Target, a GIY-YIG nuclease family protein: MKGSYILIAEIDKPKRIKIGKLGEIYFKKGYYAYVGSALNSLEKRIGRHIRKEKKIRWHIDYLLQHASIKKIFYKEGDEREECMIASKFDLNYIPKFGSSDCNCKSHLFYSKNMVSIEKIIKKIGMKEWVKN

Starting antibody Fv: VH: EVQLVESGAEVKKPGSSVKVSCKASGDSFSRAAISWVRQAPGQGLEWMGGIFPLFNEINYAQKFQGRVTITADESTSTAYMELSSLRSEDTAVYYCARTPDGADFPIVGYGPFYVWGQGTTVTVSS VL: QSALTQPASVSGSLGQSVTISCTGSSSNIGKYDDVSWYQQHPGKAPNLMIYDDIRPSGVSNRFSGSKSGNTASLTISGLQAEDEADYYCSSKATANTWVFGGGTKLTVL

Structure prediction before any mutation:
């Protein structure tokens, strides 16, 4: 299955985390929505993000060493839509996080309130990823 | 350590334009946003707009859309604000302000306004 | 007319505590979690005192910020003469735009 996805991850207390070449970044307590795409397999990509043991390759891998995934959403599609999806987030963001290959300001968005993130995701029309 | 130094005071006639500069010292000019905030005599602070050089992006407050132009020159680490069609109510102190370095606390859009210039007094009178 | 409402003035005696309120709406303070507070002495540039509940290095621990719903509060404990200043709140109006409150003059008696 090909498509786009969103991870909602929680930071349970403030942390300073080194995010690859972005350097050390202060992360507030709360919820972070990461927008990504998997043009080969959503199942494999999401499975990789869920695994605790993996080689660090992407900005999101650094963050997930310190954050727990709470919910995952997806949208099937053959085209890269991650920047279009990211553009729908009128929320605080971490500059250039996960967006080195595009013109987006960020693929990582923040709110203290998970409901604020979920409202945006519902408006986009993405489906919740459930075990299967 | 980042400092912001603004250009000197200006006296302008109604209908003219003013261009204020804001030179940043220190690193990471392109990785921070620079905002412009004005304060008329005896009045409060008013956000005018800002530039985020990393994204080559500019945003303006609706009130100033069409009269304000904000630019930056990364080679000199200098931001500029130009206000056109000046009126007497544009008499104010014009501040530039910069977001924090993201290591110490969050950068959020064009704020918070962490480092401030000393202010540039612009007087519009005939 | 600011989208953020502050009292025009507050006063307190040396050593006491005061609280300055900043009331917005569900589209700014209620949405973004990014209320910041600035202190301004006469003739000087503003100075960031609080961002959210975070105090910048060099700001006295007498200053604290909190938020409930659409209202943010700045609390100054152990009032000192140098705390006499104007205080401004600011919040995001969108992800990329900001708005200031009208300001509050603090008088220390």

The site combined strand residues of the target (R16, L22 through Y26, and Y110) with loop residues (K28, D90 through K96, K105 and K112). Binder residues carry VH or VL throughout, unprefixed residues are the target's, and numbering is sequential along each chain. All structures and shifts in binding were computed, and none was checked by experiment.

Step 1 paired VL D33->S with VL D34->R in CDR-L1. The first aspartate had hydrogen-bonded to the K112 backbone, while the second had a salt bridge to K28 and a hydrogen bond to N92. Predicted binding worsened sharply, and the start remained the working design. The variant could not be placed reliably on the target. Losing acids and adding arginine beside lysines probably spoiled the charge match, though neither mutation could be blamed alone.

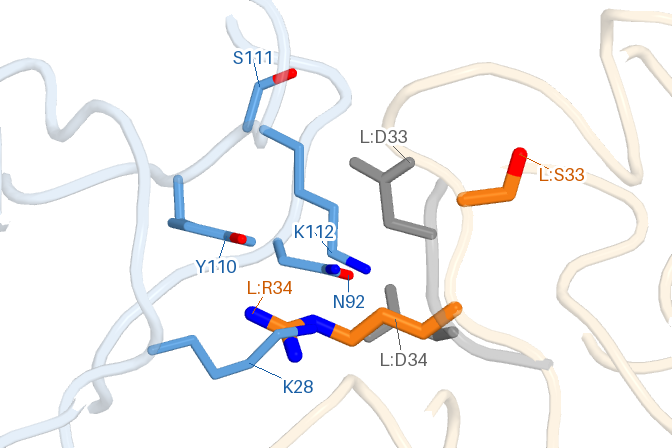
VL D33->S and VL D34->R, overlaid on the earlier pose near K28, N92 and K112, with old side chains gray, new ones orange and target residues blue. Throughout, dashed lines are the polar contacts of just the one model drawn; some don't hold up in repeat predictions, and the text doesn't count them.

Step 2 combined VH D104->S and VH V108->F in CDR-H3. The aspartate had grazed R16 and Y26, and the valine had rested on N92. The variant was by far the better predicted binder and became the working design. Serine only brushed Y26, while phenylalanine reached K28, N92, Y93 and Y110. Elsewhere, new hydrogen bonds formed and VH E57 lost its salt bridge to K105. The ring's wider reach seemed the likely benefit, but this step alone could not separate the mutations.

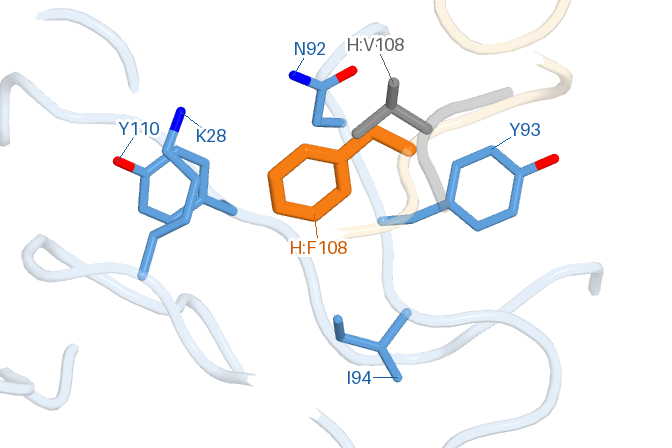
VH V108->F among K28, N92, Y93, I94 and Y110.

Step 3 was VH E57->A in CDR-H2, where glutamate had hydrogen-bonded to Y93. The variant was predicted to perform on par with the working design and was set aside. Alanine made no lasting contact, suggesting that the bond contributed little.

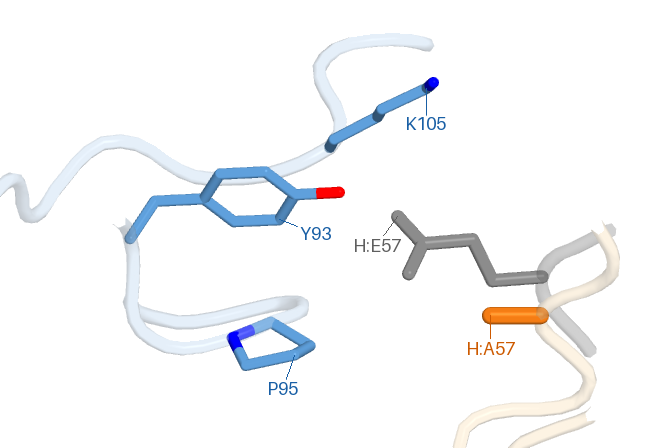
VH E57->A beside Y93, P95 and K105.

Step 4, VH S104->D, restored aspartate where serine had brushed Y26. Predicted binding improved, and the mutation was kept. Aspartate now formed a salt bridge with R16, a possible contributor, and VH F108 gained contact with I94. This design differed from the start only by VH V108->F, which therefore earned the credit for step 2.

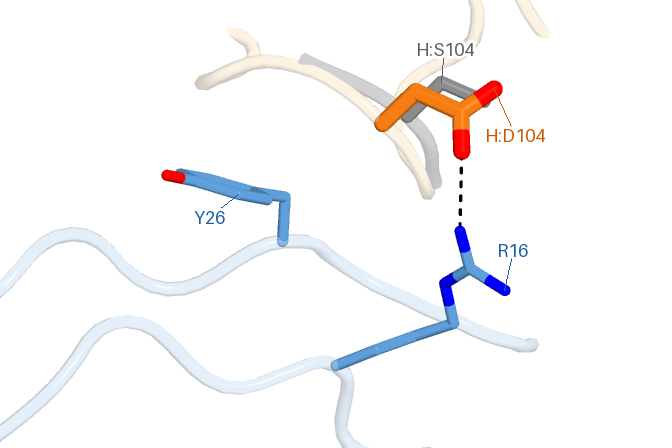
VH S104->D with R16 and Y26.

Step 5 made VL Y32->N in CDR-L1. Tyrosine had hydrogen-bonded to D90 and lain against L91. Of the two, the working design was much the better predicted binder, and it stayed. Asparagine hardly reached N92, and the hydrogen bonds from VL D34 to N92 and VH N59 to K105 disappeared. The short amide probably could not replace the ring against this loop.

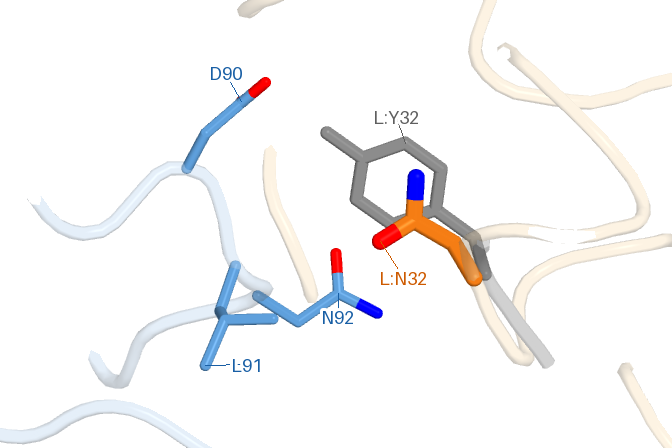
VL Y32->N beside D90, L91 and N92.

Step 6 was VL D34->N, at an aspartate hydrogen-bonded to N92. The variant performed worse in the prediction and was dropped. Asparagine kept that bond, although VH F108 lost contact with I94. Since the two side chains are similar in shape, the negative charge near K28 was probably what mattered.

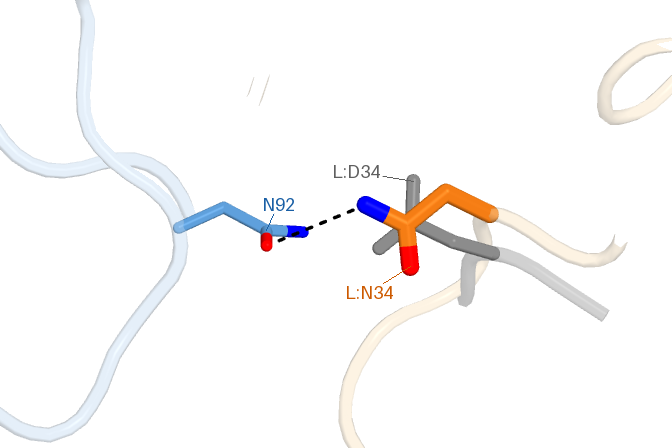
VL D34->N next to N92.

Step 7 introduced VH P106->V in CDR-H3, where proline had sat against Y26 and K28. Computed binding worsened, so proline stayed. Valine touched the same residues, leaving the loss unexplained by contacts. Proline's restricted backbone may have helped hold the loop in shape.

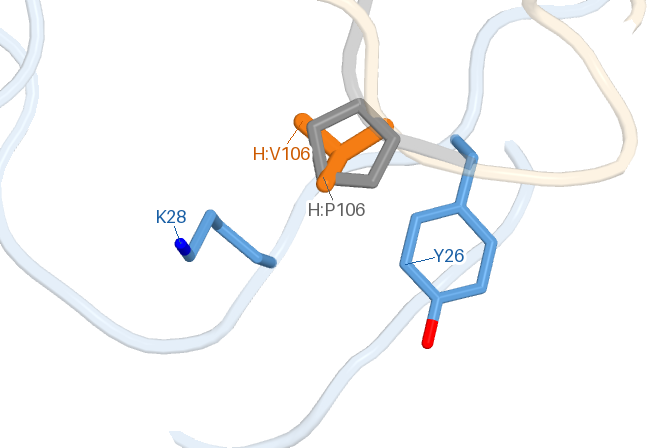
VH P106->V with Y26 and K28.

Step 8, VH F55->Y, added a hydroxyl to a CDR-H2 ring that touched L22, P95 and K96. Neither design was the clearly better predicted binder, and phenylalanine stayed. Tyrosine kept P95 and K96 but not L22, so either aromatic ring appeared adequate.

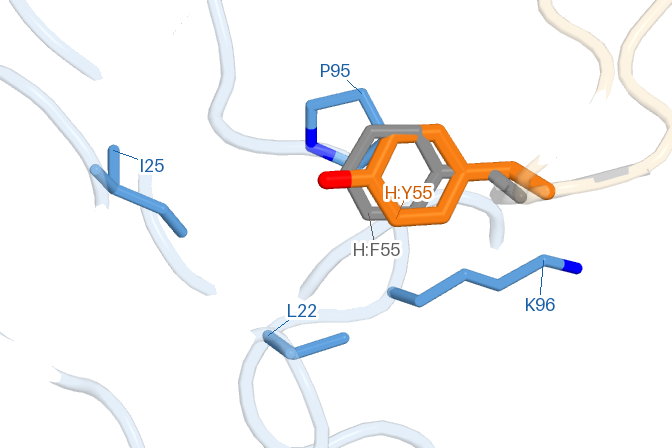
VH F55->Y among L22, I25, P95 and K96.

Step 9 was VH G102->I in CDR-H3, where glycine had made a backbone-to-backbone hydrogen bond with Y26. The variant was predicted to outperform the working design and replaced it. Isoleucine preserved the bond and added packing against I25. Elsewhere, VH E57 met P95 and VH N59 released K105. The gain plausibly came from covering a hydrophobic strand residue that glycine, lacking a side chain, could not reach.

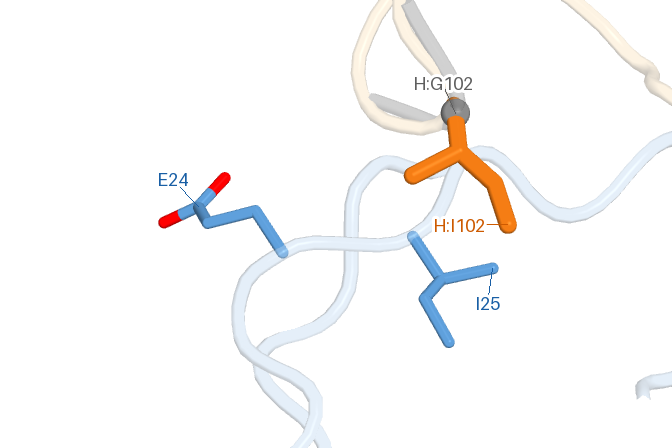
VH G102->I alongside E24 and I25.

Step 10, VL D52->E, lengthened a CDR-L2 acid that had salt bridges to K28 and K112. Predicted binding held steady, and aspartate was retained. Glutamate paired only with K28, but VL D33 took up a salt bridge with K112, perhaps compensating.

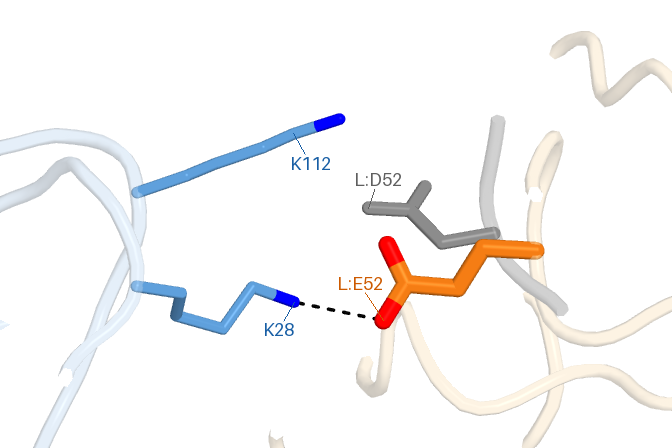
VL D52->E near K28 and K112.

Step 11 made VL N96->L in CDR-L3, where asparagine had both leaned on Y93 and hydrogen-bonded to it. The prediction favored neither design, so the working design stood. Leucine kept the packing without the bond, suggesting that a polar group was optional here.

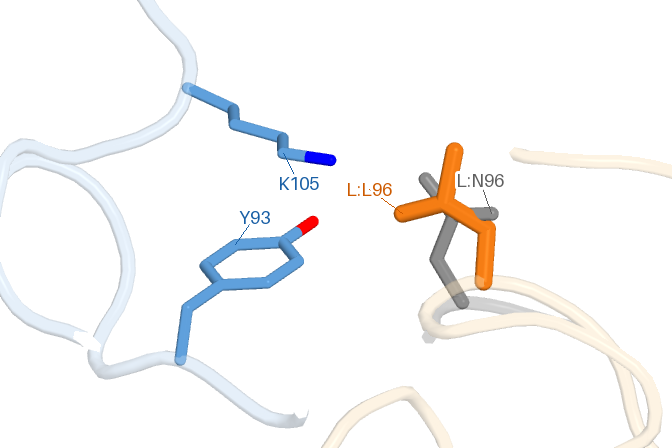
VL N96->L with Y93 and K105.

Step 12 was VL Y32->F. Tyrosine had been hydrogen-bonding to the side chain and backbone of D90 while covering L91 and N92. The variant's computed binding was level with the working design's, and tyrosine stayed. Phenylalanine lost the bonds but retained the packing. Read with step 5, this pointed to the ring as the important part.

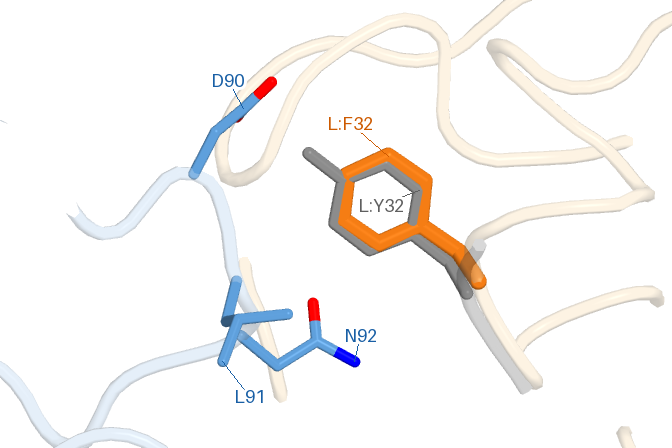
VL Y32->F beside D90, L91 and N92.

Step 13 introduced VH F55->R, replacing the ring that lay on L22, P95 and K96. Predicted binding fell steeply, and the mutation was discarded. Arginine lost L22 but touched P95, K96 and K105, and hydrogen-bonded to the K105 backbone. These contacts probably could not offset losing an aromatic ring and bringing a positive charge close to lysines.

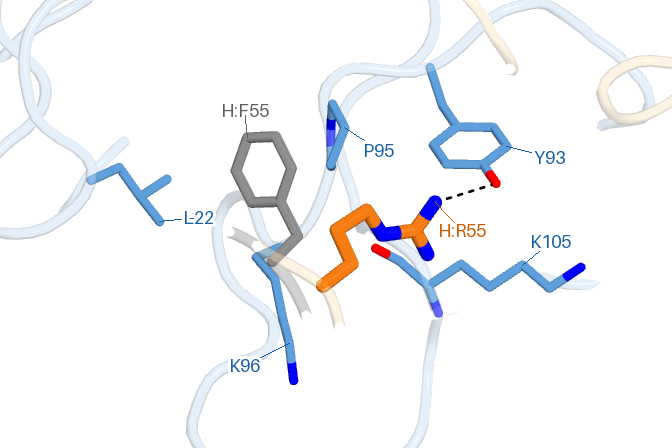
VH F55->R among L22, Y93, P95, K96 and K105.

Step 14, VH D104->T, changed the aspartate paired with R16. Neither design came out ahead in predicted binding, and aspartate remained. Threonine merely skimmed Y26. The salt bridge thus looked dispensable in this design, and the contacts did not explain why serine had trailed aspartate earlier.

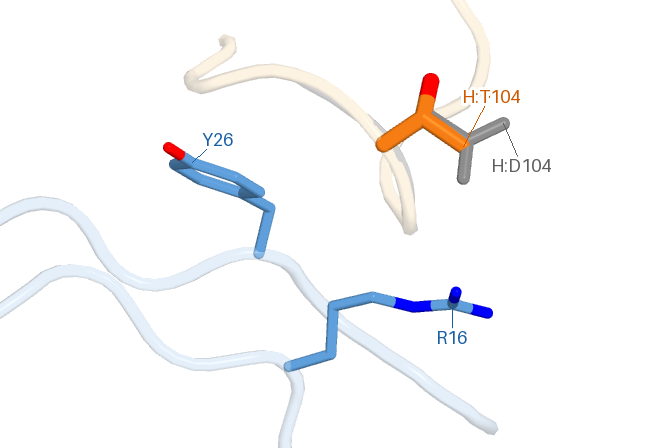
VH D104->T near R16 and Y26.

Step 15 was VH F108->I, at the ring spanning N92, Y93 and Y110. The variant was predicted to bind less well than the working design and was not kept. Isoleucine reached only N92, as valine had, although VL D34 regained its salt bridge to K28. The smaller, branched side chains apparently could not extend to the target's tyrosines.

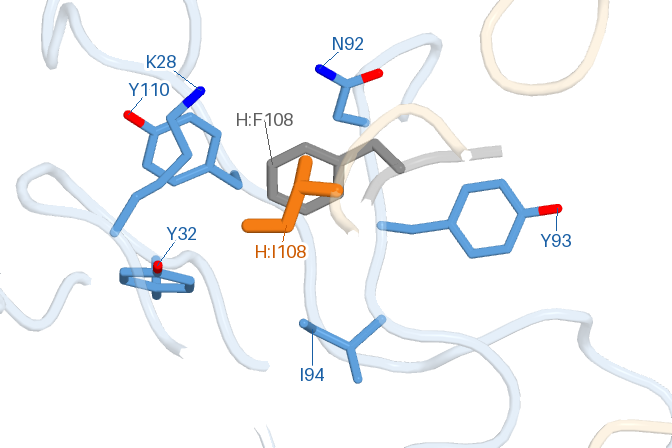
VH F108->I with K28, N92, Y93, I94 and Y110.

Step 16 made VH D104->E, again at the partner of R16. Computed binding was about unchanged, and the working design stood. Glutamate made only glancing contact with R16 and Y26, another sign that the salt bridge was not required.

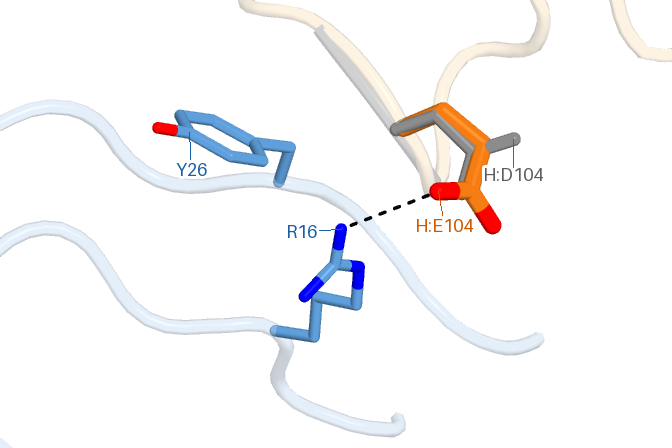
VH D104->E beside R16 and Y26.

Step 17 was VH I102->L, where isoleucine had rested on I25 and bonded through its backbone to Y26. Neither was the better predicted binder, and isoleucine stayed. Leucine reproduced both interactions, suggesting that hydrophobic bulk mattered more than the position of the branch.

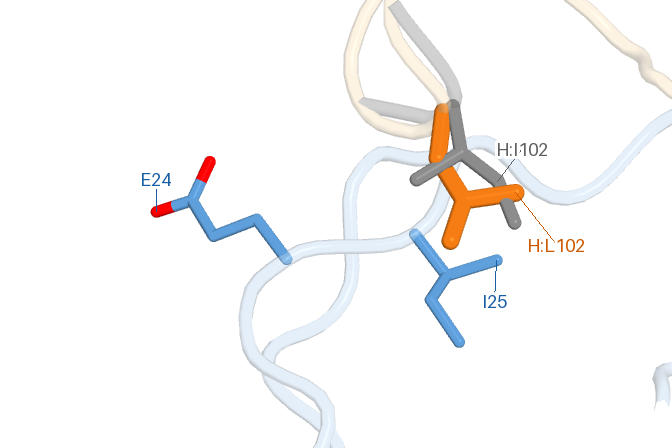
VH I102->L alongside E24 and I25.

The best design overall was the one from step 9, predicted to bind far better than the start. It carried VH G102->I and VH V108->F, with VH D104 back in its starting form.

Final sequence: VH: EVQLVESGAEVKKPGSSVKVSCKASGDSFSRAAISWVRQAPGQGLEWMGGIFPLFNEINYAQKFQGRVTITADESTSTAYMELSSLRSEDTAVYYCARTPDIADFPIFGYGPFYVWGQGTTVTVSS VL: QSALTQPASVSGSLGQSVTISCTGSSSNIGKYDDVSWYQQHPGKAPNLMIYDDIRPSGVSNRFSGSKSGNTASLTISGLQAEDEADYYCSSKATANTWVFGGGTKLTVL

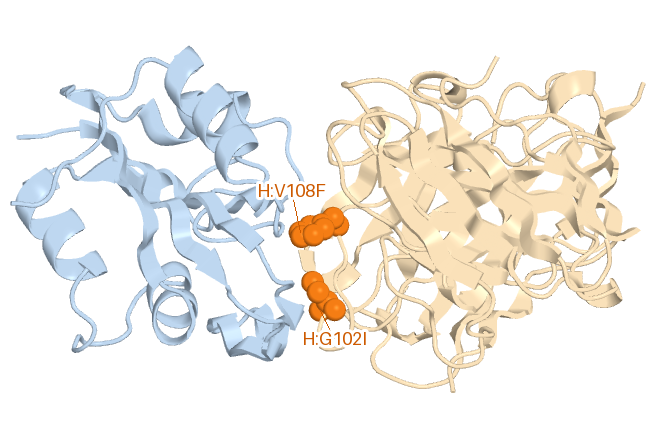
The whole final complex, with the target pale blue, the binder pale orange and side chains that differ from the start as orange spheres.

Against this target, the predictions favored an aromatic ring at VH 108 spanning N92, Y93 and Y110, and an aliphatic side chain at VH 102 covering I25 while its backbone paired with Y26. They also favored phenylalanine or tyrosine at VL 32, against L91 and N92, and at VH 55, against P95 and K96. Proline was preferred at VH 106 and aspartate at VL 34, while either acid served at VL 52. There was more freedom at VH 57 and VL 96, and VH 104 accepted aspartate, threonine or glutamate, though serine fared worse. The changes to avoid were trading the interface rings for smaller non-aromatic side chains, neutralizing VL D34, and placing arginine near the target's lysines.